# A minibinder on L-threonylcarbamoyladenylate synthase

The starting binder covered a surface of the target made largely of loops, where exposed hydrophobic side chains and backbone groups lay among charged residues. The target was L-threonylcarbamoyladenylate synthase from the Parcubacteria group, possibly a single domain of it, and the binder was a helical protein of 66 residues. All structures and binding effects described here were computed, not measured in a laboratory.

Target sequence: MEKTAVRILRHSGVGILPTDTIYGIVGSALSRKAVQRIYRLRRRNAKKPMIILVHGISDLEQFGVLLDKKIERKLREFWPGRTSIIFPCHAKKFSYLHRGTKTLAFRVPKPKKLRELLRVSGPLVAPSANREGMPPAKSIREARRYFGNKVDFYVDGGRIDRKPSSVLDFRGGKMKIIRK

Starting binder: NPSSPASDILQNYLRQAAEFDGFLEILRRKIHAISDPEEKRRKVRALADLYEDEDQIRQIMAVLDE

The two are predicted to dock like this:
């Protein structure tokens, strides 16, 4: 991970970043400007929240998502890992993230280098690096075909040919499978 | 009619209200575990600042009085 990419992310920039699942188009989850730019670049459904990568479970509180010890213990069965989990979020400040659904989805990724990047950059929205309805980019070459000069950086992690994260929904006090 | 649009709106409202009540319940437990009054105030204020609805803000801030 480049110090340059972290600096760009901390200043509301967006770029293409390899993850343990797919290439993501990423930006600071705390920057309304970066998040809005990613929705435009992806042509994503405005009502569909993006997954947020975080360094650890304790990062959820800054989004108004409070967890008791029982739930934290349950989350450690999935995180660090390739599962994203949906939580209620009623905070108006984060309406640019939850898009009226009153939910946010989070993941603590498995690679230590990616978690260390997140510790320094802060939380990142990380939808797949593709335009809506198209296949996720599996390489920087494919990502450049989608986004060209419209993003601020590309980090080459080689070819990534994996499925997007699984998605579970925690609303209602139970874990429900949304996406395998 | 449980599948009507009006029923869906009511079910969503009730679910969201229960979710916020659950959030307040967890907040009370976390705040009651803190001994330093200044830390309590800072944490509750930080969470209240995430909201704009006056009733929700009032409910969050009221945790300091419990």
């Amino acid at each position: 991970m480049e110090k340059t990419a972290v600096r760009i992310l901390r200043h509301s920039g967006v770029g293409i970043l390899p993850t343990d699942t797919i290439y993501g188009i990423v930006g600071s989850a705390l920057s309304r400007k970066a998040v809005q730019r990613i929705y435009r670049l992806r042509r994503r459904n405005a009502k569909k929240p993006m997954i947020i990568l975080v360094h650890g479970i304790s990062d959820l509180e800054q989004f108004g998502v409070l967890l008791d010890k029982k739930i934290e213990r349950k989350l450690r069965e999935f995180w660090p890992g390739r599962t994203s989990i949906i939580f209620p979020c009623h905070a108006k400040k984060f309406s640019y993230l939850h898009r009226g659904t009153k939910t946010l989805a989070f993941r603590v990724p498995k690679p230590k280098k990616l978690r260390e990047l997140l510790r320094v950059s802060g939380p990142l929205v990380a939808p797949s690096a593709n335009r809506e309805g198209m296949p996720p980019a599996k390489s920087i070459r494919e990502a450049r075909r989608y986004f060209g000069n419209k993003v601020d950086f590309y980090v080459d992690g080689g070819r990534i040919d994996r499925k997007p994260s699984s998605v579970l929904d925690f609303r209602g006090g139970k874990m429900k499978i949304i996406r395998k | 009619n449980p599948s009507s649009p009006a029923s869906d709106i009511l079910q969503n409202y009730l679910r969201q209200a229960a979710e916020f009540d659950g959030f307040l319940e967890i907040l009370r437990r976390k705040i009651h575990a803190i001994s330093d009054p200044e830390e309590k105030r800072r944490k509750v204020r930080a969470l209240a600042d995430l909201y704009e609805d006056e009733d929700q803000i009032r409910q969050i801030m009221a945790v300091l009085d419990e």

Binder residues Phe23, Ile26, Leu27 and Leu47 gathered around the target's Leu66. Binder Glu19 hydrogen-bonded to target His90, while binder Leu50 formed backbone hydrogen bonds with target Lys92 and Lys93.

Each variant was built on and compared with the reference, the best design so far. All mutations were in the binder, and residues named below with numbers above 60 belong to the target.

## 1. Glu19His/Leu27Gln/Leu50Val

Binding to the target after Glu19His/Leu27Gln/Leu50Val was predicted to fall. His19 lacked the glutamate's hydrogen bond to His90, although Gln27 still reached Leu66. Val50, in helix 3, kept Phe94 but lost the backbone bonds to Lys92 and Lys93. The binder shifted, and new helix 1 contacts apparently did not make up for these losses.

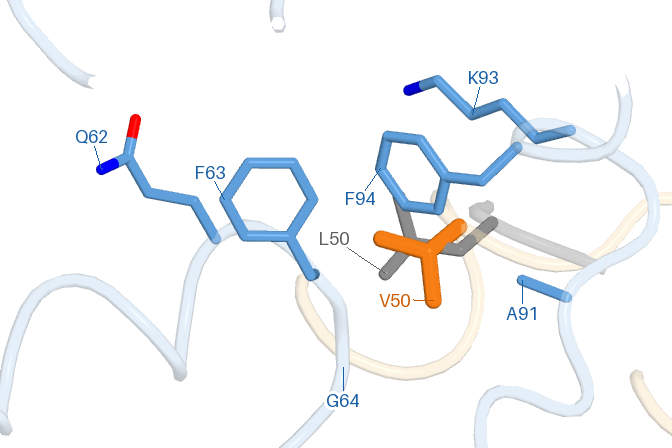
Leu50Val near target Lys93 and Phe94, with the old side chain gray, the new one orange and target residues blue. Each close-up shows one of several predicted models, with close polar atoms joined by dashes; the description keeps to bonds found in a majority of the models.

## 2. Glu19Tyr/Leu50Gly/Tyr51Ser

Modelled binding under Glu19Tyr/Leu50Gly/Tyr51Ser was severely impaired, and the binder could not be placed reliably. Leu50 had rested on Lys93 and Phe94, and Tyr51 on His90 and Ala91. Glycine and serine probably left too little bulk to cover this target loop, while Glu19's hydrogen bond was also put at risk.

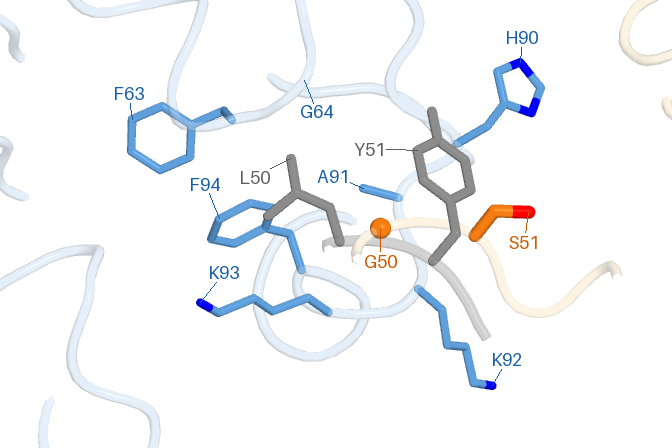
Leu50Gly/Tyr51Ser laid onto the reference pose, beside target His90, Ala91, Lys93 and Phe94.

## 3. Gln16Ala/Phe23Ile/Leu47Phe/Glu52Ile

Gln16Ala/Phe23Ile/Leu47Phe/Glu52Ile appeared highly detrimental to predicted binding. Ala16 only grazed His90, and Ile23 touched His90 instead of Leu66. Phe47 added Gly64 to its Leu66 contact, and Ile52 stayed against Lys92. Removing the helix 2 aromatic ring from Leu66 may have mattered, but these modest changes did not explain so large a drop.

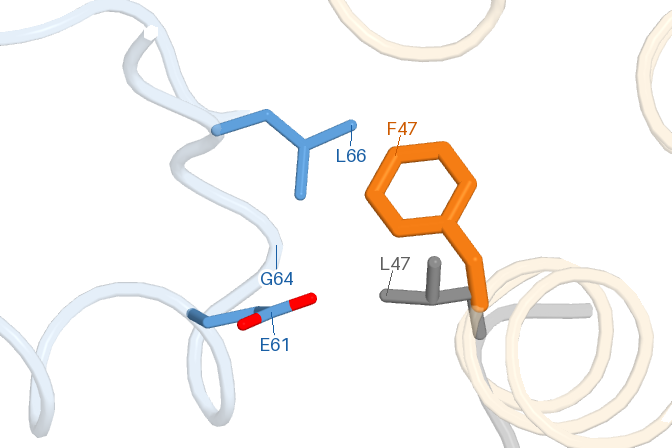
Leu47Phe beside target Glu61, Gly64 and Leu66.

## 4. Gln16His/Leu50Met/Glu52Ala

The Gln16His/Leu50Met/Glu52Ala variant was predicted to bind the target better than the reference. His16, in helix 1, kept His90 and added Lys102, while Ala52 still met Lys92. Met50 preserved the leucine's backbone bonds and packing and also reached Gly64. A flexible hydrophobic chain plausibly suited this gap between target loops, though its contribution was not isolated. All three mutations were carried forward.

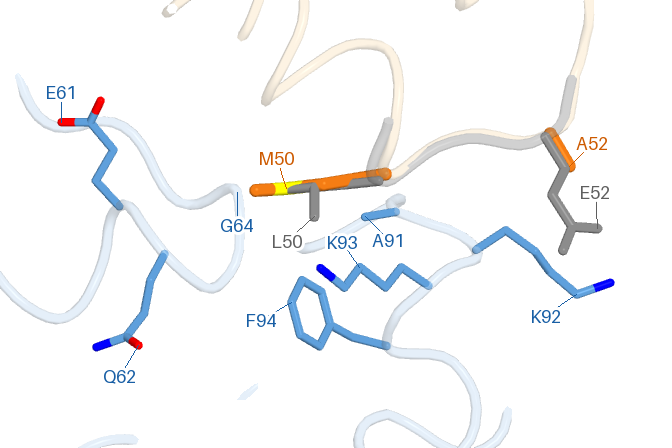
Leu50Met/Glu52Ala near target Gly64, Lys92, Lys93 and Phe94.

## 5. Glu19Asp/Leu47Ala/Ala52Glu

The main point about Glu19Asp/Leu47Ala/Ala52Glu was that it weakened the computed interaction. The shorter Asp19 lost the hydrogen bond to His90, and Ala47 no longer reached Leu66. Glu52 formed a salt bridge with Lys92, but the binder shifted and its Arg29 lost another with Asp68. Exposed ion pairs compete with water and may repay little of the cost of lost packing.

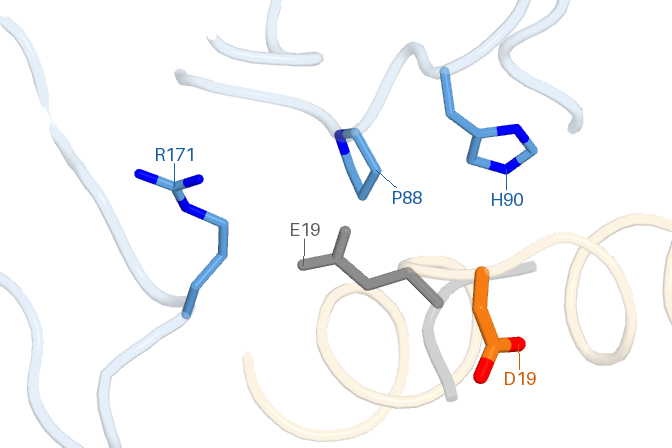
Glu19Asp near target Pro88, His90 and Arg171.

## 6. Glu19Arg/Leu47Ile/Tyr51Val

For Glu19Arg/Leu47Ile/Tyr51Val, predicted affinity was higher than for the reference. Yet every mutated site loosened: Arg19 and Val51 only brushed His90, and Ile47 only brushed Gly64 and Leu66.

The gain probably came from a shift that brought binder Pro2 onto Ile177, Ile9 onto Lys74 and Leu10 onto Leu75. Helix 1 had also gained contacts in variants 1 and 5, so its engagement alone was not enough. Glu19's hydrogen bond was evidently dispensable in this pose. This variant became the reference.

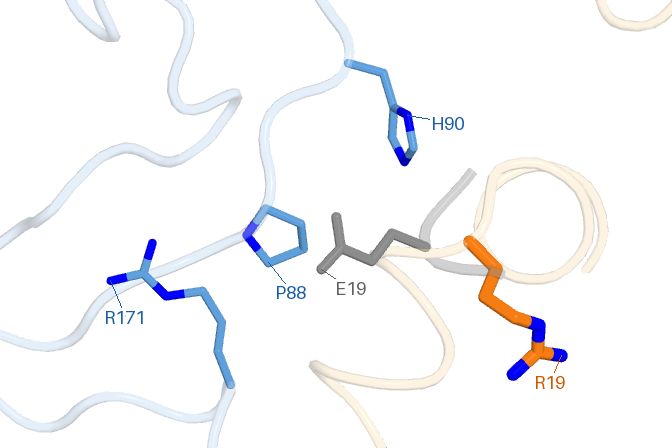
Glu19Arg near target Pro88, His90 and Arg171.

## 7. Tyr13Lys/Ala18Asn/Arg19Ser

Binding after Tyr13Lys/Ala18Asn/Arg19Ser fell sharply in the prediction, which gave no dependable pose. Tyr13, in helix 1, had hydrogen-bonded to the backbone of Leu66 and Asp68 while packing against Leu67 and Ile71, a double role that lysine would struggle to fill. Asn18 put a polar group where alanine had met Pro88 and Phe170. Arg19 had had little contact to lose.

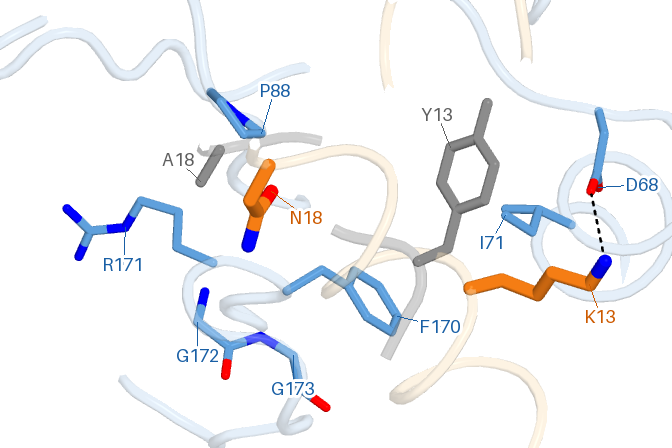
Tyr13Lys/Ala18Asn with target Asp68, Ile71, Pro88 and Phe170.

## 8. Leu14Gln/Leu27Phe/Ala52Val

Under Leu14Gln/Leu27Phe/Ala52Val, computed binding was greatly impaired. Phe27 and Val52 kept their predecessors' partners. Leu14 had nestled among Phe87, Pro88 and Phe170; glutamine hydrogen-bonded to the backbone of Ile86 and Phe170 but lost the packing on Phe87 and Pro88. Binder Pro2, Leu10 and Gln11 also lost contacts. The new bonds probably could not replace a well-fitted hydrophobic side chain.

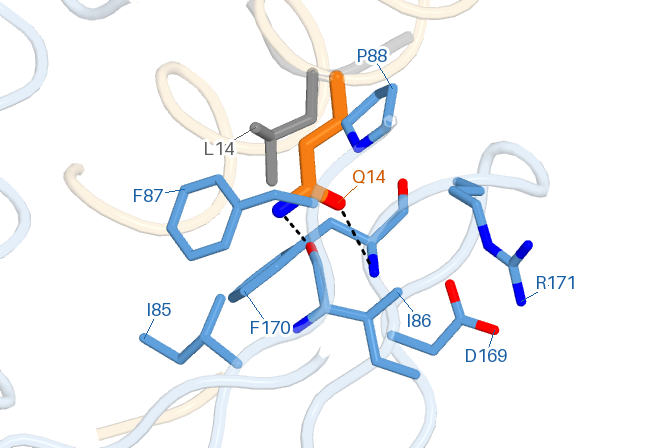
Leu14Gln among target Ile86, Phe87, Pro88 and Phe170.

## 9. Ser7Met/Leu10Ile/Phe23Tyr/Val51Ile

Ser7Met/Leu10Ile/Phe23Tyr/Val51Ile appeared beneficial to predicted binding. Ser7 had scarcely reached Phe78 and Met175, whereas methionine lay against both, along with Leu168, Lys176 and Ile177. Ile10 kept Leu75 and exchanged Ile85 and Met175 for Lys74 and Phe78.

Tyr23 retained the ring's contacts and added a hydrogen bond to the Gly64 backbone, and Ile51 settled against His90. Filling the hydrophobic patch beside helix 1 was a plausible source of the gain, but the effects could not be separated. All four mutations entered the reference.

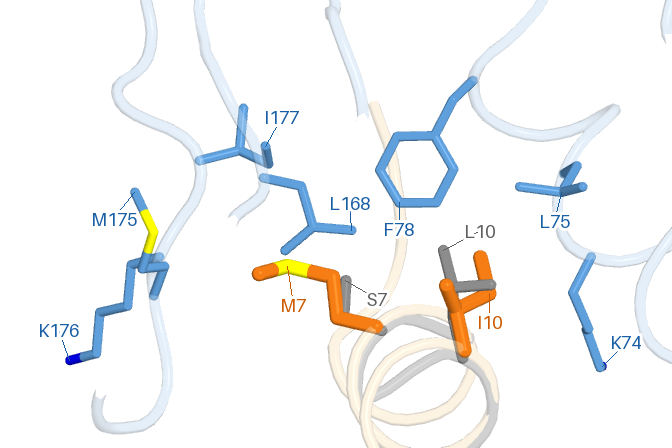
Ser7Met/Leu10Ile against target Leu75, Phe78, Leu168, Met175 and Ile177.

## 10. Ala17Tyr/Ala18Met/Ile47Leu

The Ala17Tyr/Ala18Met/Ile47Leu variant was modelled as a worse binder than the reference. Each new residue gained contact: Tyr17 bonded to the backbone of Gly64 and Leu66, Met18 added a backbone bond to His90, and Leu47 packed more firmly. However, binder Met7 lost Met175 and Ile177, and Tyr23 lost its Gly64 bond. Extra bulk at the end of helix 1 may have disturbed the fit elsewhere.

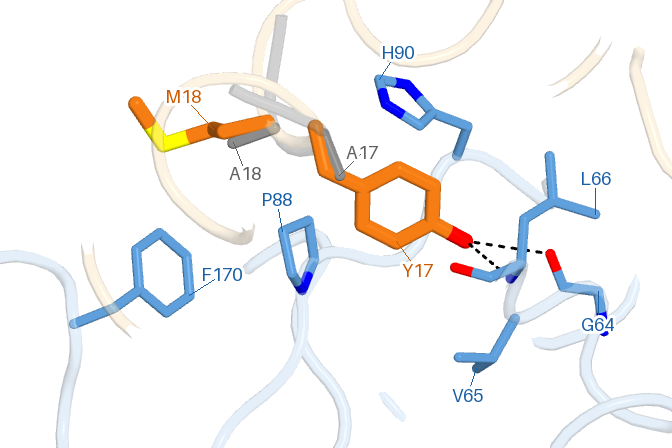
Ala17Tyr/Ala18Met near target Gly64, Leu66, Pro88, His90 and Phe170.

## 11. Pro2Ala/Tyr13Arg/Leu14Met/Lys30Leu

What mattered about Pro2Ala/Tyr13Arg/Leu14Met/Lys30Leu was that it greatly weakened the predicted interaction, leaving the placement uncertain. Pro2 had touched Ile177, Tyr13 and Leu14 had seated helix 1, and Lys30 had hydrogen-bonded to the Leu67 backbone. As in variant 7, a flexible cation probably substituted poorly for the tyrosine ring, though any of the four changes could have contributed.

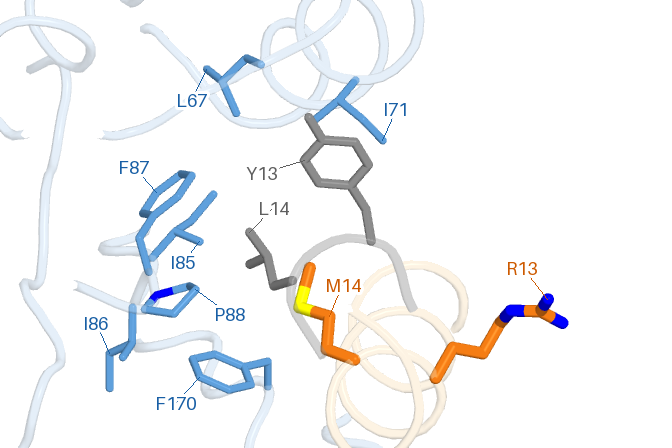
Tyr13Arg/Leu14Met laid onto the reference pose, near target Leu67, Ile71, Phe87 and Phe170.

## 12. Ala18Arg/Tyr23Lys/Ile47Leu/Met50Arg

For Ala18Arg/Tyr23Lys/Ile47Leu/Met50Arg, expected affinity was far lower than for the reference, and no reliable complex emerged. Ile47Leu was conservative, but the other mutations put positive charges where Ala18 had met Phe170, Tyr23 had met Leu66, and Met50 had met Phe63 and Phe94. Burying charge there would probably be costly, especially with the target's Lys92 and Lys93 nearby.

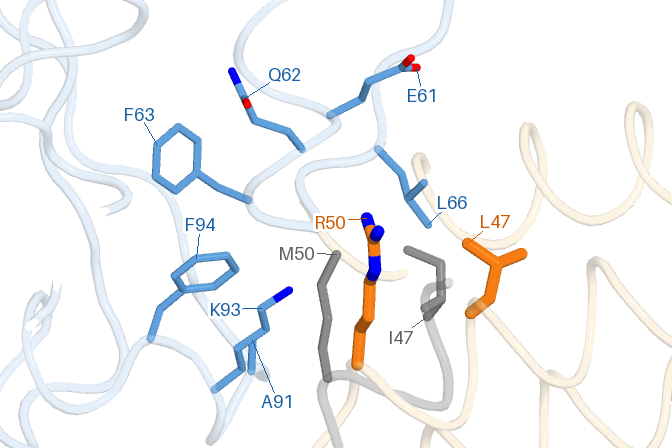
Ile47Leu/Met50Arg laid onto the reference pose, near target Phe63, Leu66, Lys93 and Phe94.

## 13. Leu14His/Leu27Ile/Ile51Val

Binding after Leu14His/Leu27Ile/Ile51Val was reduced in the model. His14 kept Pro88 and Phe170 but exchanged Phe87 for Arg171. Ile27 stayed on Leu66, while Val51 drew back from His90. Binder Ser3 gained a hydrogen bond to Glu77, but Met7 lost Ile177 and Gln11 lost its bond to Phe170. As with glutamine, a more polar residue at position 14 seemed to unsettle helix 1.

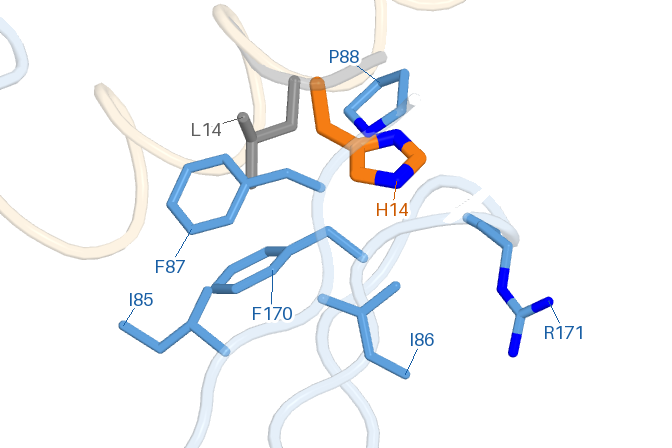
Leu14His among target Phe87, Pro88, Phe170 and Arg171.

## 14. Pro2Val/Ala18Leu/Tyr23Ser/Met50Gln

Predicted binding under Pro2Val/Ala18Leu/Tyr23Ser/Met50Gln was badly impaired, with no trustworthy pose. Serine removed the ring that had spanned Gly64, Leu66 and His90, and glutamine brought an amide into Met50's largely hydrophobic site. Leu18 may have crowded Pro88 and Phe170, and Val2 altered the residue touching Ile177. The blame could not be apportioned.

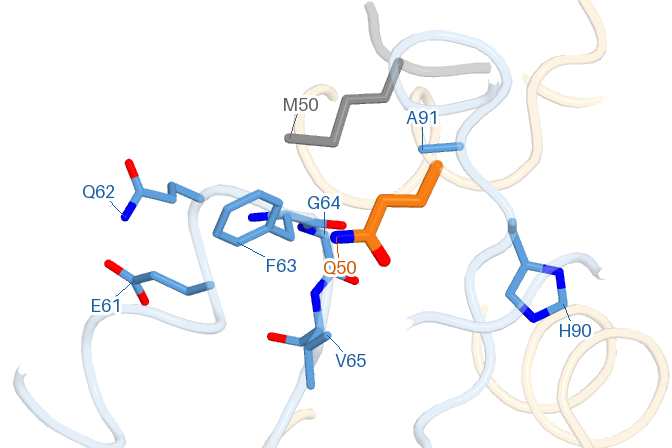
Met50Gln laid onto the reference pose, near target Phe63, Gly64 and Ala91.

## 15. Leu14His/Arg19Lys/Ile26Glu/Ile51Val

Leu14His/Arg19Lys/Ile26Glu/Ile51Val appeared very detrimental to computed binding, and the binder's position was unresolved. Variant 13 had shared Leu14His and Ile51Val with a smaller loss. Since Arg19Lys kept the charge at a marginal contact, Ile26Glu was the likelier extra burden: it put a carboxylate where isoleucine had covered the target's Leu66.

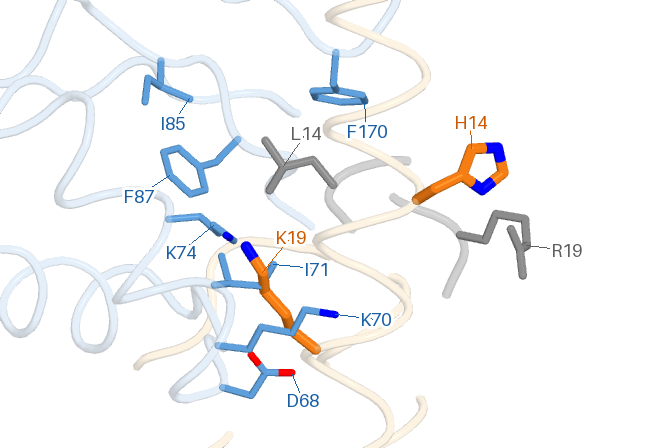
Leu14His/Arg19Lys laid onto the reference pose, with target Ile85, Phe87 and Phe170.

## The final design

Variant 9 was the best overall, combining its mutations with those of variants 4 and 6. It was predicted to bind far better than the starting design, with a confidently modelled interface.

Final binder: NPSSPAMDIIQNYLRHAARFDGYLEILRRKIHAISDPEEKRRKVRAIADMIADEDQIRQIMAVLDE

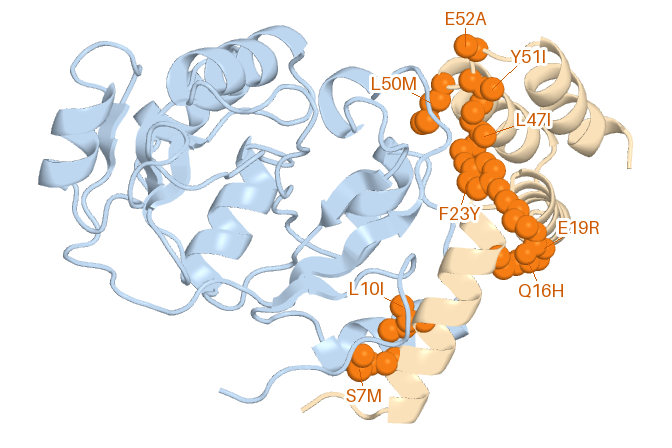
The final complex, with the target pale blue, the binder pale orange and side chains that differ from the start as orange spheres.

## What this target wants from a binder

The predictions favored hydrophobic side chains along binder helix 1: methionine at 7 and isoleucine at 10 against the patch around target Phe78, and leucine at 14 against Phe87, Pro88 and Phe170. They also favored small alanines at 17 and 18.

Hydrogen bonds to the target's backbone complemented this packing, notably from binder Gln11, Arg15, Lys30 and the tyrosines at 13 and 23. Tyr23, Ile26 and Leu27 covered target Leu66, while Met50 combined packing on Phe63 and Phe94 with backbone bonds to Lys92 and Lys93.

The predictions disfavored variants with polar or charged residues at 14, 26 or 50, without the rings at 13 or 23, or with added bulk at 17 and 18. Because mutations always came in groups, these preferences remained inferences. New local contacts were best judged alongside what the rest of the interface lost.